# Working through changes to an antibody Fv against a RidA family protein

Target, a RidA family protein (possibly one domain of it): MTHALINPDGLHDPVPFGYSHTAVVPAGTELVLIAGQYGSGPDGAVVSTDFTEQVKQAFFNVGVALAAHGLDLGHVVQLRTYVVNHDVSKLGPIAEAVREGWGANPPTQTLIGVASLAAPDVLFEVEALAARP

Starting antibody Fv, HC and LC: VH: EVQLVESGGGLVKPGGSLKLSCAASGFDFDKARMSWVRQSPEKRLEWVATIGADGSFTYYPDSVKGRFTISRDNAKNTLYLQMSSLRSDDTAIYYCTRHVYYGFILGYWGQGTILTVSS VL: DIVVTQSPKFMSTSAGDRVSITCKARQDIYIYLNWYQQKPGQSPKLLIYRASYRATGVPDRFTGSGSGTDFTLTISSVQSEDVADYFCQQDRNKTVTFGAGTKLELK

Predicted complex (target, then binder):
């Protein structure tokens, strides 16, 4: 195990919300930084106008980026999610995508509502930090 | 290179039990989601069980739920399938598989181990 | 469960021919469809994922296309090593189902 997830007793239980409070990465661990991924297809255009489909494709693209370095979803220690015009209806699709990828031991995460992303049809973006043991 | 080697198949009578093993190497086993998929004598493929990288979640189709248990020992790089209440229609080749990317995409498959359920 | 139906079940062709295998889903699965190749005496091998992405090491003659309910695997110029069974598999929801397979042979 290259990193440990710790949820201190003094903080609320974050796992039902799709994240962990802290991750410890040992000294000397190689870090793989993954630029923000949006719901792009091979030509760079978004694959759908639907928010949930863009979320699924963005996480798929994180998986492709990991695979280029011989890594799997379990190597991710931190996520940052960016949601255009965030409201509470967006939480469910994101939490389900994280649960599908990581189950009961999700990475740390910050969700950030933004006015827009790089293009007007991009509704969601996720960046990741991974640790290679 | 990624290697998945199944073992533990054999001949079992209906109602019997058997535990399959899959030895994994060439990747960080404890970081990867794994599944069992079986192939009937008619060559039909059927998903049997999925387990998360840390073992925190498992999924089963209704056809095996309650009879089969997927598990993993990450210290030994080994995936398991405990099968009980076996029926003749459980006869198949059982493949150990490693997921890739995101979702249910089976990038690597073992050679399979044969289970025959017959009286 | 989302049923996927492959056609044809069996195909006999000549080397160099262009062939297509179809997979139809009973309901919209968007692009959540994968293709596997199983050569005689071997285990299945990932060929195409997410409808159109080629797996590592898969030759350019294999292309996947489609979305929604209708998907196609095309082999632009069949080679002798392409003799195999081909399976589609969907994973749109938490259910996972495979097509019944298509056997490709050379004349």
């Amino acid at each position: 195990m290259t990193h440990a997830l710790i949820n201190p007793d003094g903080l609320h239980d974050p796992v039902p919300f799709g994240y962990s409070h802290t991750a410890v990465v040992p000294a000397g661990t190689e870090l793989v930084l993954i630029a923000g991924q949006y719901g792009s297809g091979p030509d760079g255009a978004v694959v759908s106008t639907d928010f949930t489909e863009q979320v699924k494709q963005a996480f798929f693209n994180v998986g492709v980026a990991l695979a280029a370095h011989g890594l799997d979803l379990g190597h991710v220690v931190q996520l940052r999610t960016y949601v255009v015009n965030h409201d509470v209806s967006k939480l469910g699709p994101i939490a389900e995508a994280v649960r599908e990828g990581w189950g009961a031991n999700p990475p740390t995460q910050t969700l950030i509502g933004v006015a827009s992303l790089a293009a007007p049809d991009v509704l969601f973006e996720v960046e990741a930090l991974a640790a290679r043991p | 290179e990624v290697q998945l080697v199944e073992s533990g198949g054999g001949l079992v009578k209906p109602g019997g039990s058997l535990k399959l093993s899959c030895a994994a190497s060439g990747f960080d086993f404890d970081k990867a989601r794994m599944s069992w998929v079986r192939q009937s004598p008619e060559k039909r493929l059927e998903w049997v069980a999925t387990i998360g990288a840390d073992g925190s979640f498992t999924y089963y189709p209704d056809s095996v739920k309650g009879r089969f248990t997927i598990s993993r020992d990450n210290a030994k790089n080994t995936l398991y399938l405990q099968m009980s209440s076996l029926r003749s229609d459980d006869t198949a080749i059982y493949y150990c598989t490693r997921h890739v990317y995101y979702g249910f995409i089976l990038g690597y498959w073992g050679q399979g181990t044969i289970l025959t359920v017959s009286s | 469960d989302i049923v996927v139906t492959q056609s044809p079940k069996f195909m006999s062709t000549s080397a160099g021919d262009r062939v297509s295998i179809t997979c139809k889903a009973r309901q919209d699965i968007y692009i959540y469809l994968n293709w596997y190749q199983q050569k005689p005496g071997q285990s299945p091998k990932l060929l195409i994922y997410r409808a159109s992405y080629r797996a590592t090491g898969v030759p350019d003659r294999f292309t996947g296309s489609g979305s929604g309910t209708d998907f196609t695997l095309t082999i632009s110029s069949v080679q002798s090593e392409d003799v195999a069974d081909y399976f589609c598999q969907q994973d749109r929801n938490k259910t996972v189902t495979f097509g019944a397979g298509t056997k490709l042979e050379l004349k």

RidA family proteins are best known for clearing reactive enamine and imine intermediates. The site here is mostly helical. Its greasy part includes the target's F59, F60, V64, A67 and L73, and around that sit charged and polar residues: E53, K56, Q57, D72, R99 and E100. Loops add P42, V47, S48 and the G103 to N105 stretch.

In the starting model, HC Y101 and Y102 lay over the greasy part. HC R98 paired with the target's D72, CDR-H1 ran along G74 and H75, CDR-H2 reached G103 to N105, and the LC covered E53, Q57 and F60. Numbering is sequential along each chain.

The structures and the changes in binding discussed below were all computed, and nothing was measured.

## 1. LC Y30S

With LC Y30S in place, the binder was predicted to match the current lead, which at this point was the starting antibody. Y30 is in CDR-L1, where its side chain hydrogen-bonded to the backbone of the target's V47 and lay against V47 and E53. S30 kept only a light touch on E53. The lost contacts probably contributed little to the predicted affinity. The change was not carried forward.

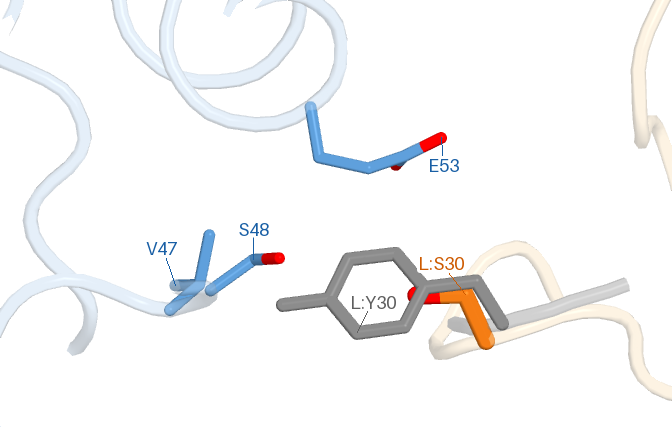
Close-up of LC Y30S with the target's V47, S48 and E53; the old side chain is gray, the new one orange and the target's residues blue. In every panel, a dashed line is a polar contact in that particular model; the description keeps to bonds found in a majority of the models.

## 2. HC D54Y, HC Y101K and LC Y32F

Against the current lead, the variant with HC D54Y, HC Y101K and LC Y32F was predicted to lose heavily on affinity. In the lead, D54 hydrogen-bonded to the target's N105, Y101 sat among F60, G63, V64 and A67, and LC Y32 hydrogen-bonded to E53. The model gave no reliable placement for the new side chains, so their contacts can't be read. A charged lysine is probably a poor fit for the greasy patch under Y101, but the three changes came together and can't be separated. The lead stayed as it was.

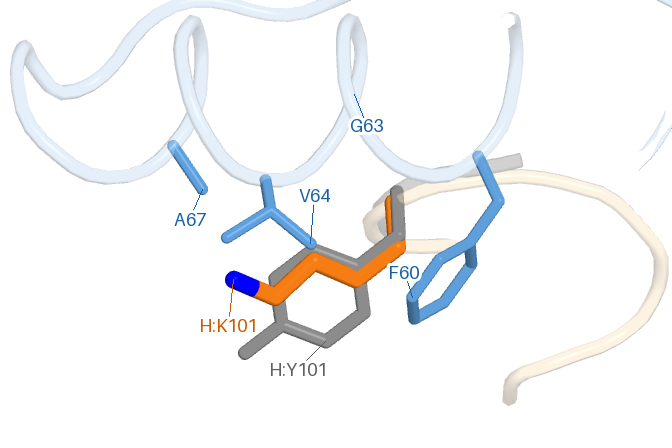
Close-up of HC Y101K, laid onto the earlier design's pose, with the target's F60, G63, V64 and A67.

## 3. LC I31N

The LC I31N variant was built from the current lead. Toward the target, it was predicted to be the stronger binder. I31 in CDR-L1 only grazed the target's Q57, and N31 grazed both V47 and Q57. Polar asparagine probably suits polar Q57 better than isoleucine does. The contacts changed little, though, and HC R33 even lost its hydrogen bond to the backbone of E100, so they don't fully explain the gain. I31N was carried forward.

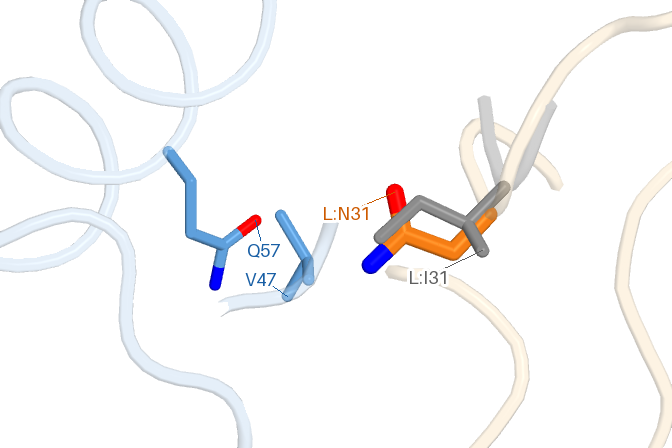
Close-up of LC I31N with the target's V47 and Q57.

## 4. HC K31A, HC F57D and LC K94D

Once HC K31A, HC F57D and LC K94D were adopted, the binder was predicted to bind the target more tightly. A31 kept K31's backbone-to-backbone hydrogen bond with the target's G74 and its contact with G74 and H75. In CDR-H2, D57 still sat against G103, as F57 had. LC K94 had a salt bridge with E96, while D94 made no lasting contact. HC S56 also lost its hold on A104. The contacts listed don't show where the gain came from, and none of the three changes can be credited alone. All three were carried forward.

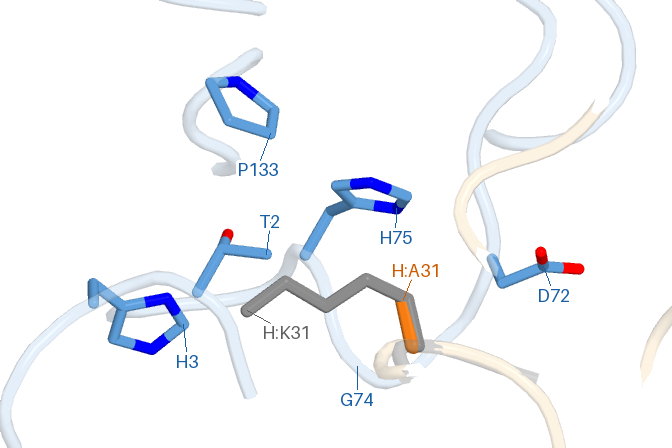
Close-up of HC K31A with the target's D72, G74, H75 and P133, among others.

## 5. HC R33P, HC D57E and HC Y102F

With HC R33P, HC D57E and HC Y102F in place, the binder was predicted to underperform the current lead by a wide margin. R33 had hydrogen-bonded to the backbone of the target's E100, and P33 only brushed that residue. E57 gained a salt bridge with R99. F102 kept its place against F59, F60, A97, E100 and G101 and added L73, but lost Y102's hydrogen bond to the backbone of A97. The missing hydroxyl may have cost something, though the changes came together. None was kept.

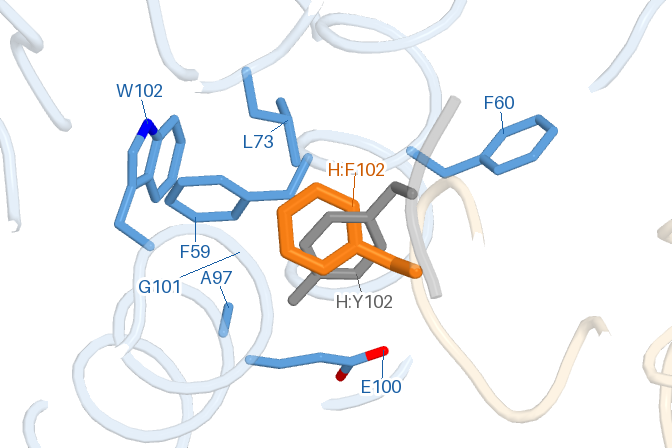
Close-up of HC Y102F with the target's F59, F60, L73, A97, E100, G101 and W102.

## 6. HC D57G

Against the current lead, the HC D57G variant was predicted to lose on affinity. D57 had sat against the target's G103, and G57 made no lasting contact. HC S56 regained a hydrogen bond to the backbone of A104 and LC Y32 settled against E53, but neither made up for the change. Glycine has no side chain, so both the contact and the negative charge near R99 were gone, which is the likely reason. This was a single change, so the loss belongs to position 57. D57 stayed in the lead.

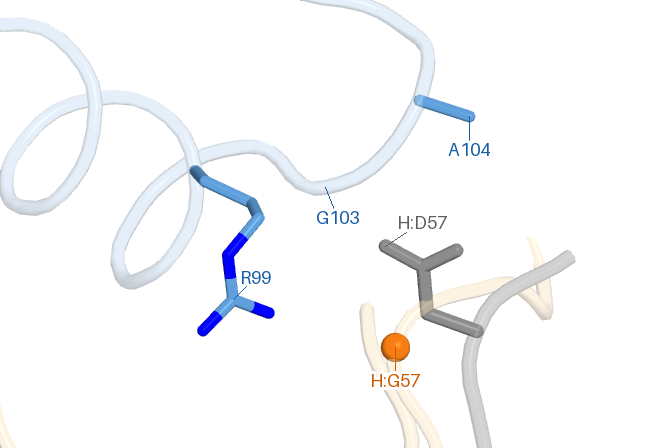
Close-up of HC D57G with the target's R99, G103 and A104.

## 7. HC A32S

The HC A32S variant was built from the current lead. Toward the target, it was predicted to be neither stronger nor weaker. A32 in CDR-H1 barely met the target's D72, while S32 hydrogen-bonded to it. A hydrogen bond at a surface often replaces one with water, which may be why this one brought no net gain. The change was not carried forward.

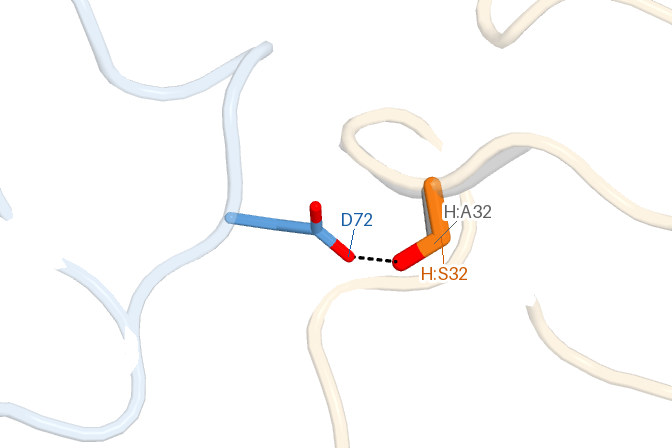
Close-up of HC A32S with the target's D72.

## 8. HC D28K, LC S52I and LC Y53L

With HC D28K, LC S52I and LC Y53L taken on, the binder was predicted to bind the target far more loosely. D28 had hydrogen-bonded to the target's H75 and lain against it; K28 moved to M1 instead. I52 settled on P42, which S52 had only skimmed. L53 kept Y53's contact with F60 but lost the one with P42. HC R33 gained a salt bridge with E100, yet the design still fell well short. Swapping a negative side chain for a positive one beside H75 is a plausible part of the cost, but the changes weren't tested apart. The lead was unchanged.

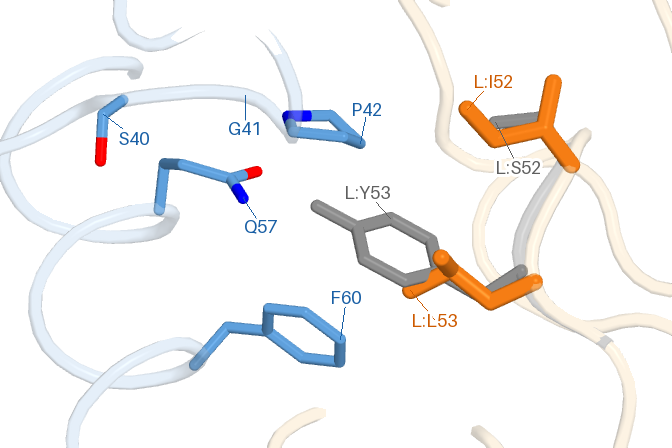
Close-up of LC Y53L and LC S52I with the target's S40, G41, P42, Q57 and F60.

## 9. HC A32G, HC S56D and LC Y32F

With HC A32G, HC S56D and LC Y32F in place, the binder was predicted to underperform the current lead. G32 touched the target's D72 as lightly as A32 had. D56 gained a hydrogen bond to N105, where S56 had only skimmed A104 and N105. LC F32 stayed against K56 but could no longer hydrogen-bond to E53, because phenylalanine lacks tyrosine's hydroxyl. That loss is the clearest one in the contacts, though it can't be isolated from the other two changes. None was carried forward.

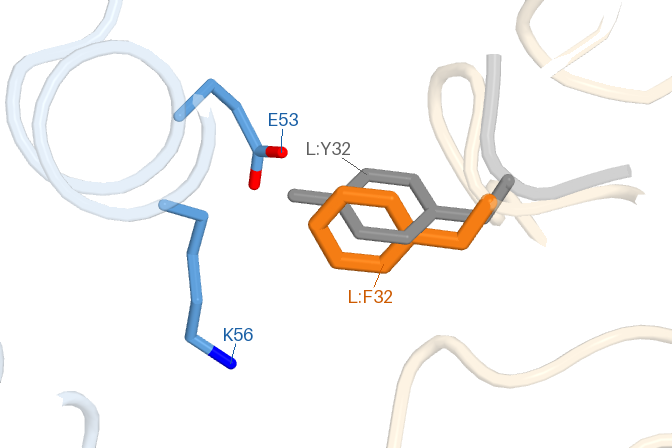
Close-up of LC Y32F with the target's E53 and K56.

## 10. HC S56D, HC D57E and HC Y101L

Against the current lead, the variant with HC S56D, HC D57E and HC Y101L was predicted to lose on affinity by a large margin. D56 again hydrogen-bonded to the target's N105, and E57 formed a salt bridge with R99 while staying near G103. In CDR-H3, L101 touched only F60 and V64, where Y101 had also covered G63 and A67. The smaller, non-aromatic side chain probably filled that patch less well, and the new polar contacts didn't compensate. The three changes were not separated, and the lead stood.

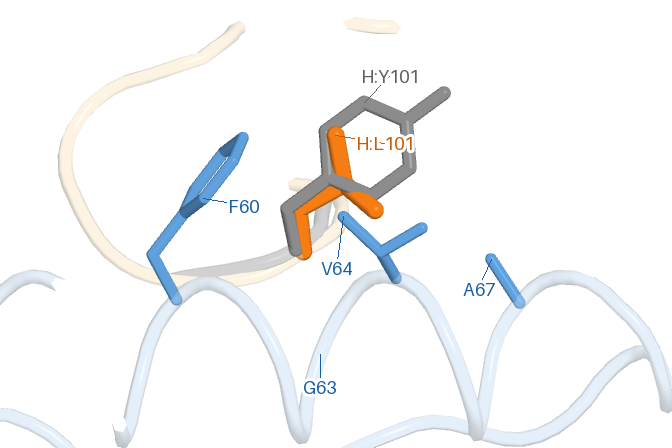
Close-up of HC Y101L with the target's F60, G63, V64 and A67.

## 11. HC D30N, HC R33K and HC S56R

The variant with HC D30N, HC R33K and HC S56R was built from the current lead. Toward the target, it was predicted to be neither stronger nor weaker. N30 gave up D30's contact with the target's M1, and R56 made no lasting contact. K33 kept R33's hydrogen bond to the backbone of E100 and added a salt bridge with its side chain. Lysine and arginine are both positive, so position 33 probably changed little in character. Small gains and losses may have cancelled, but the set can't show that. The lead was kept.

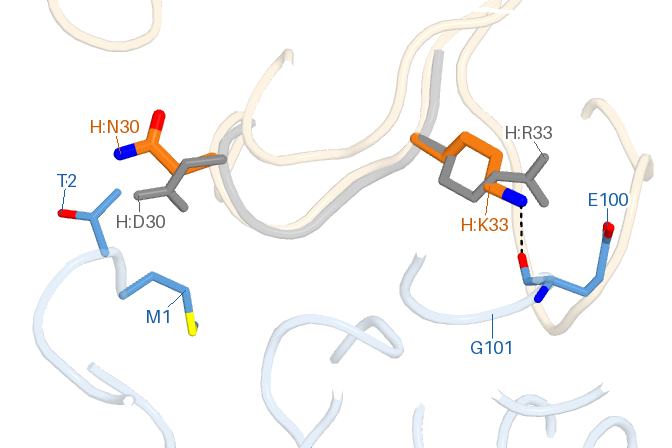
Close-up of HC R33K and HC D30N with the target's M1, T2, E100 and G101.

## 12. HC A32S, HC R33D and HC H99N

Once HC A32S, HC R33D and HC H99N were adopted, the binder was predicted to bind the target more tightly. S32 again hydrogen-bonded to the target's D72. D33 only brushed E100, losing R33's hydrogen bond to its backbone, and N99 lost H99's faint touch on D72. Elsewhere, HC D54 gained hydrogen bonds to the backbone of A104 and N105, and S56 gained one to A104. A31 lost its backbone hydrogen bond with G74. A32S had tied on its own, so the gain probably needed R33D, H99N or the combination. The firmer CDR-H2 contacts may be part of it. All three were carried forward.

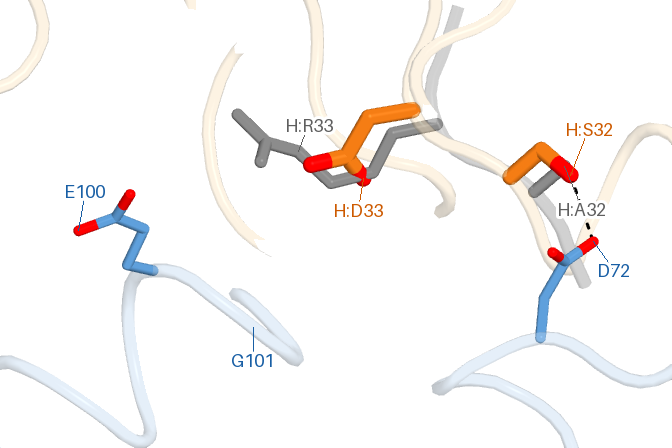
Close-up of HC R33D and HC A32S with the target's D72, E100 and G101.

## 13. LC Y30N, LC Y32D and LC Y53F

With LC Y30N, LC Y32D and LC Y53F in place, the binder was predicted to underperform the current lead by a wide margin. N30 kept contact with the target's E53 but not S48. D32 traded Y32's hydrogen bond to E53 for a salt bridge with K56. F53 held on to P42 and F60 and added G41. HC D54 also lost its hydrogen bonds to the backbone of A104 and N105. Placing a negative aspartate near negative E53 was probably unfavorable, but the effects can't be divided among the three. The lead didn't change.

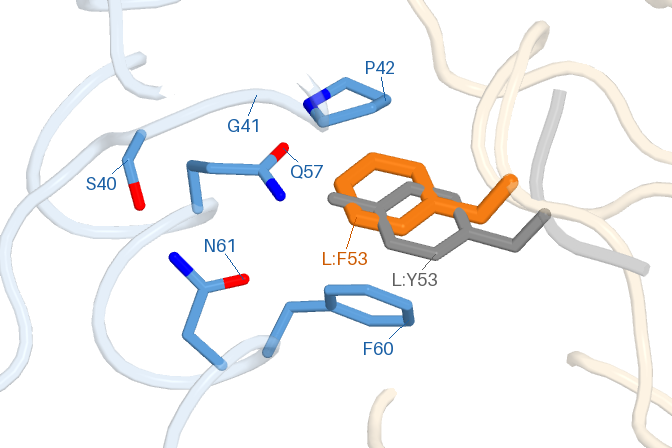
Close-up of LC Y53F with the target's S40, G41, P42, Q57, F60 and N61.

## 14. HC R98I, HC Y101S and LC R50V

Against the current lead, the variant with HC R98I, HC Y101S and LC R50V was predicted to lose on affinity by a large margin. R98 had formed a salt bridge with the target's D72, Y101 had covered F60, G63, V64 and A67, and LC R50 had lain against F60. The new side chains had no dependable placement. Isoleucine can't pair with D72, and serine is too small to cover what tyrosine did, so either could have contributed. None was carried forward.

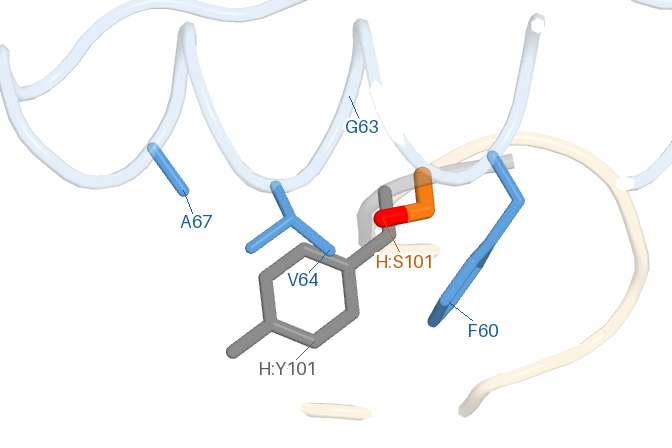
Close-up of HC Y101S, laid onto the earlier design's pose, with the target's F60, G63, V64 and A67.

## 15. HC D28E, HC S32N and HC R98L

The variant with HC D28E, HC S32N and HC R98L was built from the current lead. Toward the target, it was predicted to be much the weaker binder. D28 had hydrogen-bonded to the target's H75, S32 to D72, and R98 had held its salt bridge with D72. The model was again too unsure of the new side chains for their contacts to be read. Leucine has no charge to offer D72, which is a likely cost, but the other two changes may have mattered too. The lead remained in place.

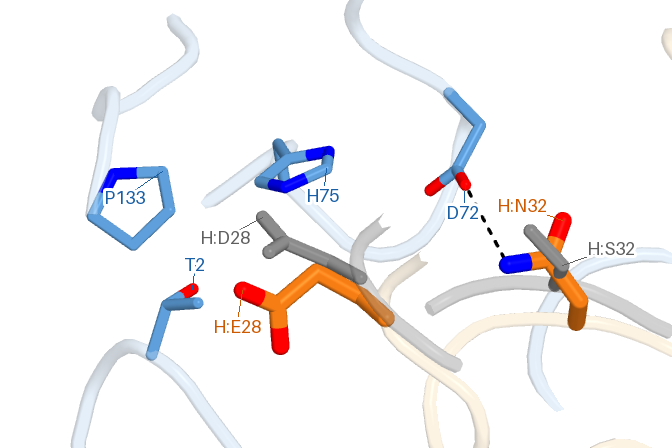
Close-up of HC D28E and HC S32N with the target's T2, D72, H75 and P133.

## 16. HC Y102M

With HC Y102M taken on, the binder was predicted to bind the target far more loosely. Y102 had touched the target's K56, F59, F60, L73, A97, E100 and G101, and had hydrogen-bonded to the backbone of A97. M102 kept only F59, L73 and E100. HC D28 also lost H75, and D30 lost its hydrogen bond to the backbone of M1. Methionine is greasy but has neither the ring nor the hydroxyl, which probably explains much of the drop. As a single change, it ties the loss to this position. Y102 stayed.

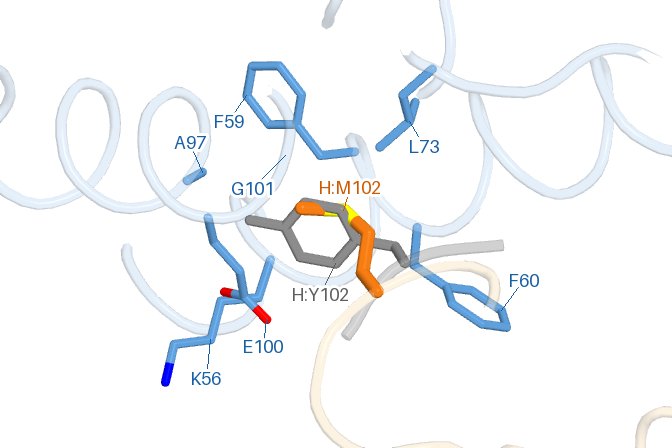
Close-up of HC Y102M with the target's K56, F59, F60, L73, A97, E100 and G101.

## The final design

The overall best was the lead set by the twelfth design. It carried HC K31A, A32S, R33D, F57D and H99N with LC I31N and K94D, and was predicted to bind far more strongly than the starting antibody.

Final antibody Fv, HC and LC: VH: EVQLVESGGGLVKPGGSLKLSCAASGFDFDASDMSWVRQSPEKRLEWVATIGADGSDTYYPDSVKGRFTISRDNAKNTLYLQMSSLRSDDTAIYYCTRNVYYGFILGYWGQGTILTVSS VL: DIVVTQSPKFMSTSAGDRVSITCKARQDIYNYLNWYQQKPGQSPKLLIYRASYRATGVPDRFTGSGSGTDFTLTISSVQSEDVADYFCQQDRNDTVTFGAGTKLELK

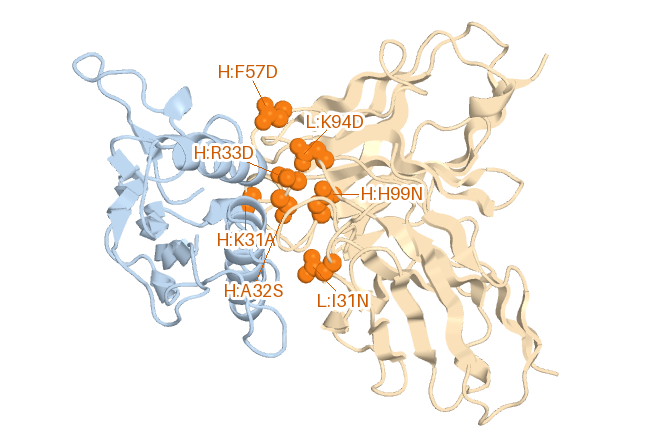
The whole final complex, with the target pale blue, the binder pale orange and the side chains that differ from the start shown as orange spheres.

## What this target wants from a binder

The predictions favor a tyrosine at HC 102 most clearly. It covers the target's F59, F60, L73 and A97 and hydrogen-bonds to the A97 backbone. Methionine alone cost a great deal, and phenylalanine appeared only in a set that fell far behind. Next to it, HC 101 seems to want a large aromatic side chain over F60, G63, V64 and A67. Lysine, leucine and serine all sat in much weaker sets, though none was tested alone.

Around that core, charge and polarity should match the target. Aspartate at HC 57 is favored near R99 and G103. Glycine there was worse by itself, and glutamate did no better in two mixed sets despite reaching R99. Arginine at HC 98 pairs with D72, and both sets that replaced it with a greasy residue did badly. Aspartate at HC 28, beside H75, and tyrosine at LC 32, beside E53, look worth keeping on similar mixed evidence. At LC 31, asparagine was favored over isoleucine in a clean comparison.

Other positions look more forgiving. LC Y30 could become serine, and HC A32 could become serine, with no predicted change. HC 33 accepted lysine in a set that tied and aspartate in one that improved, while proline appeared only in a much weaker set.

The predictions advise against trimming or charging the CDR-H3 tyrosines, removing the side chain at HC 57, or giving up the positive charge facing D72. They also warn against counting contacts as affinity: several changes gained a hydrogen bond or salt bridge without the design coming out ahead.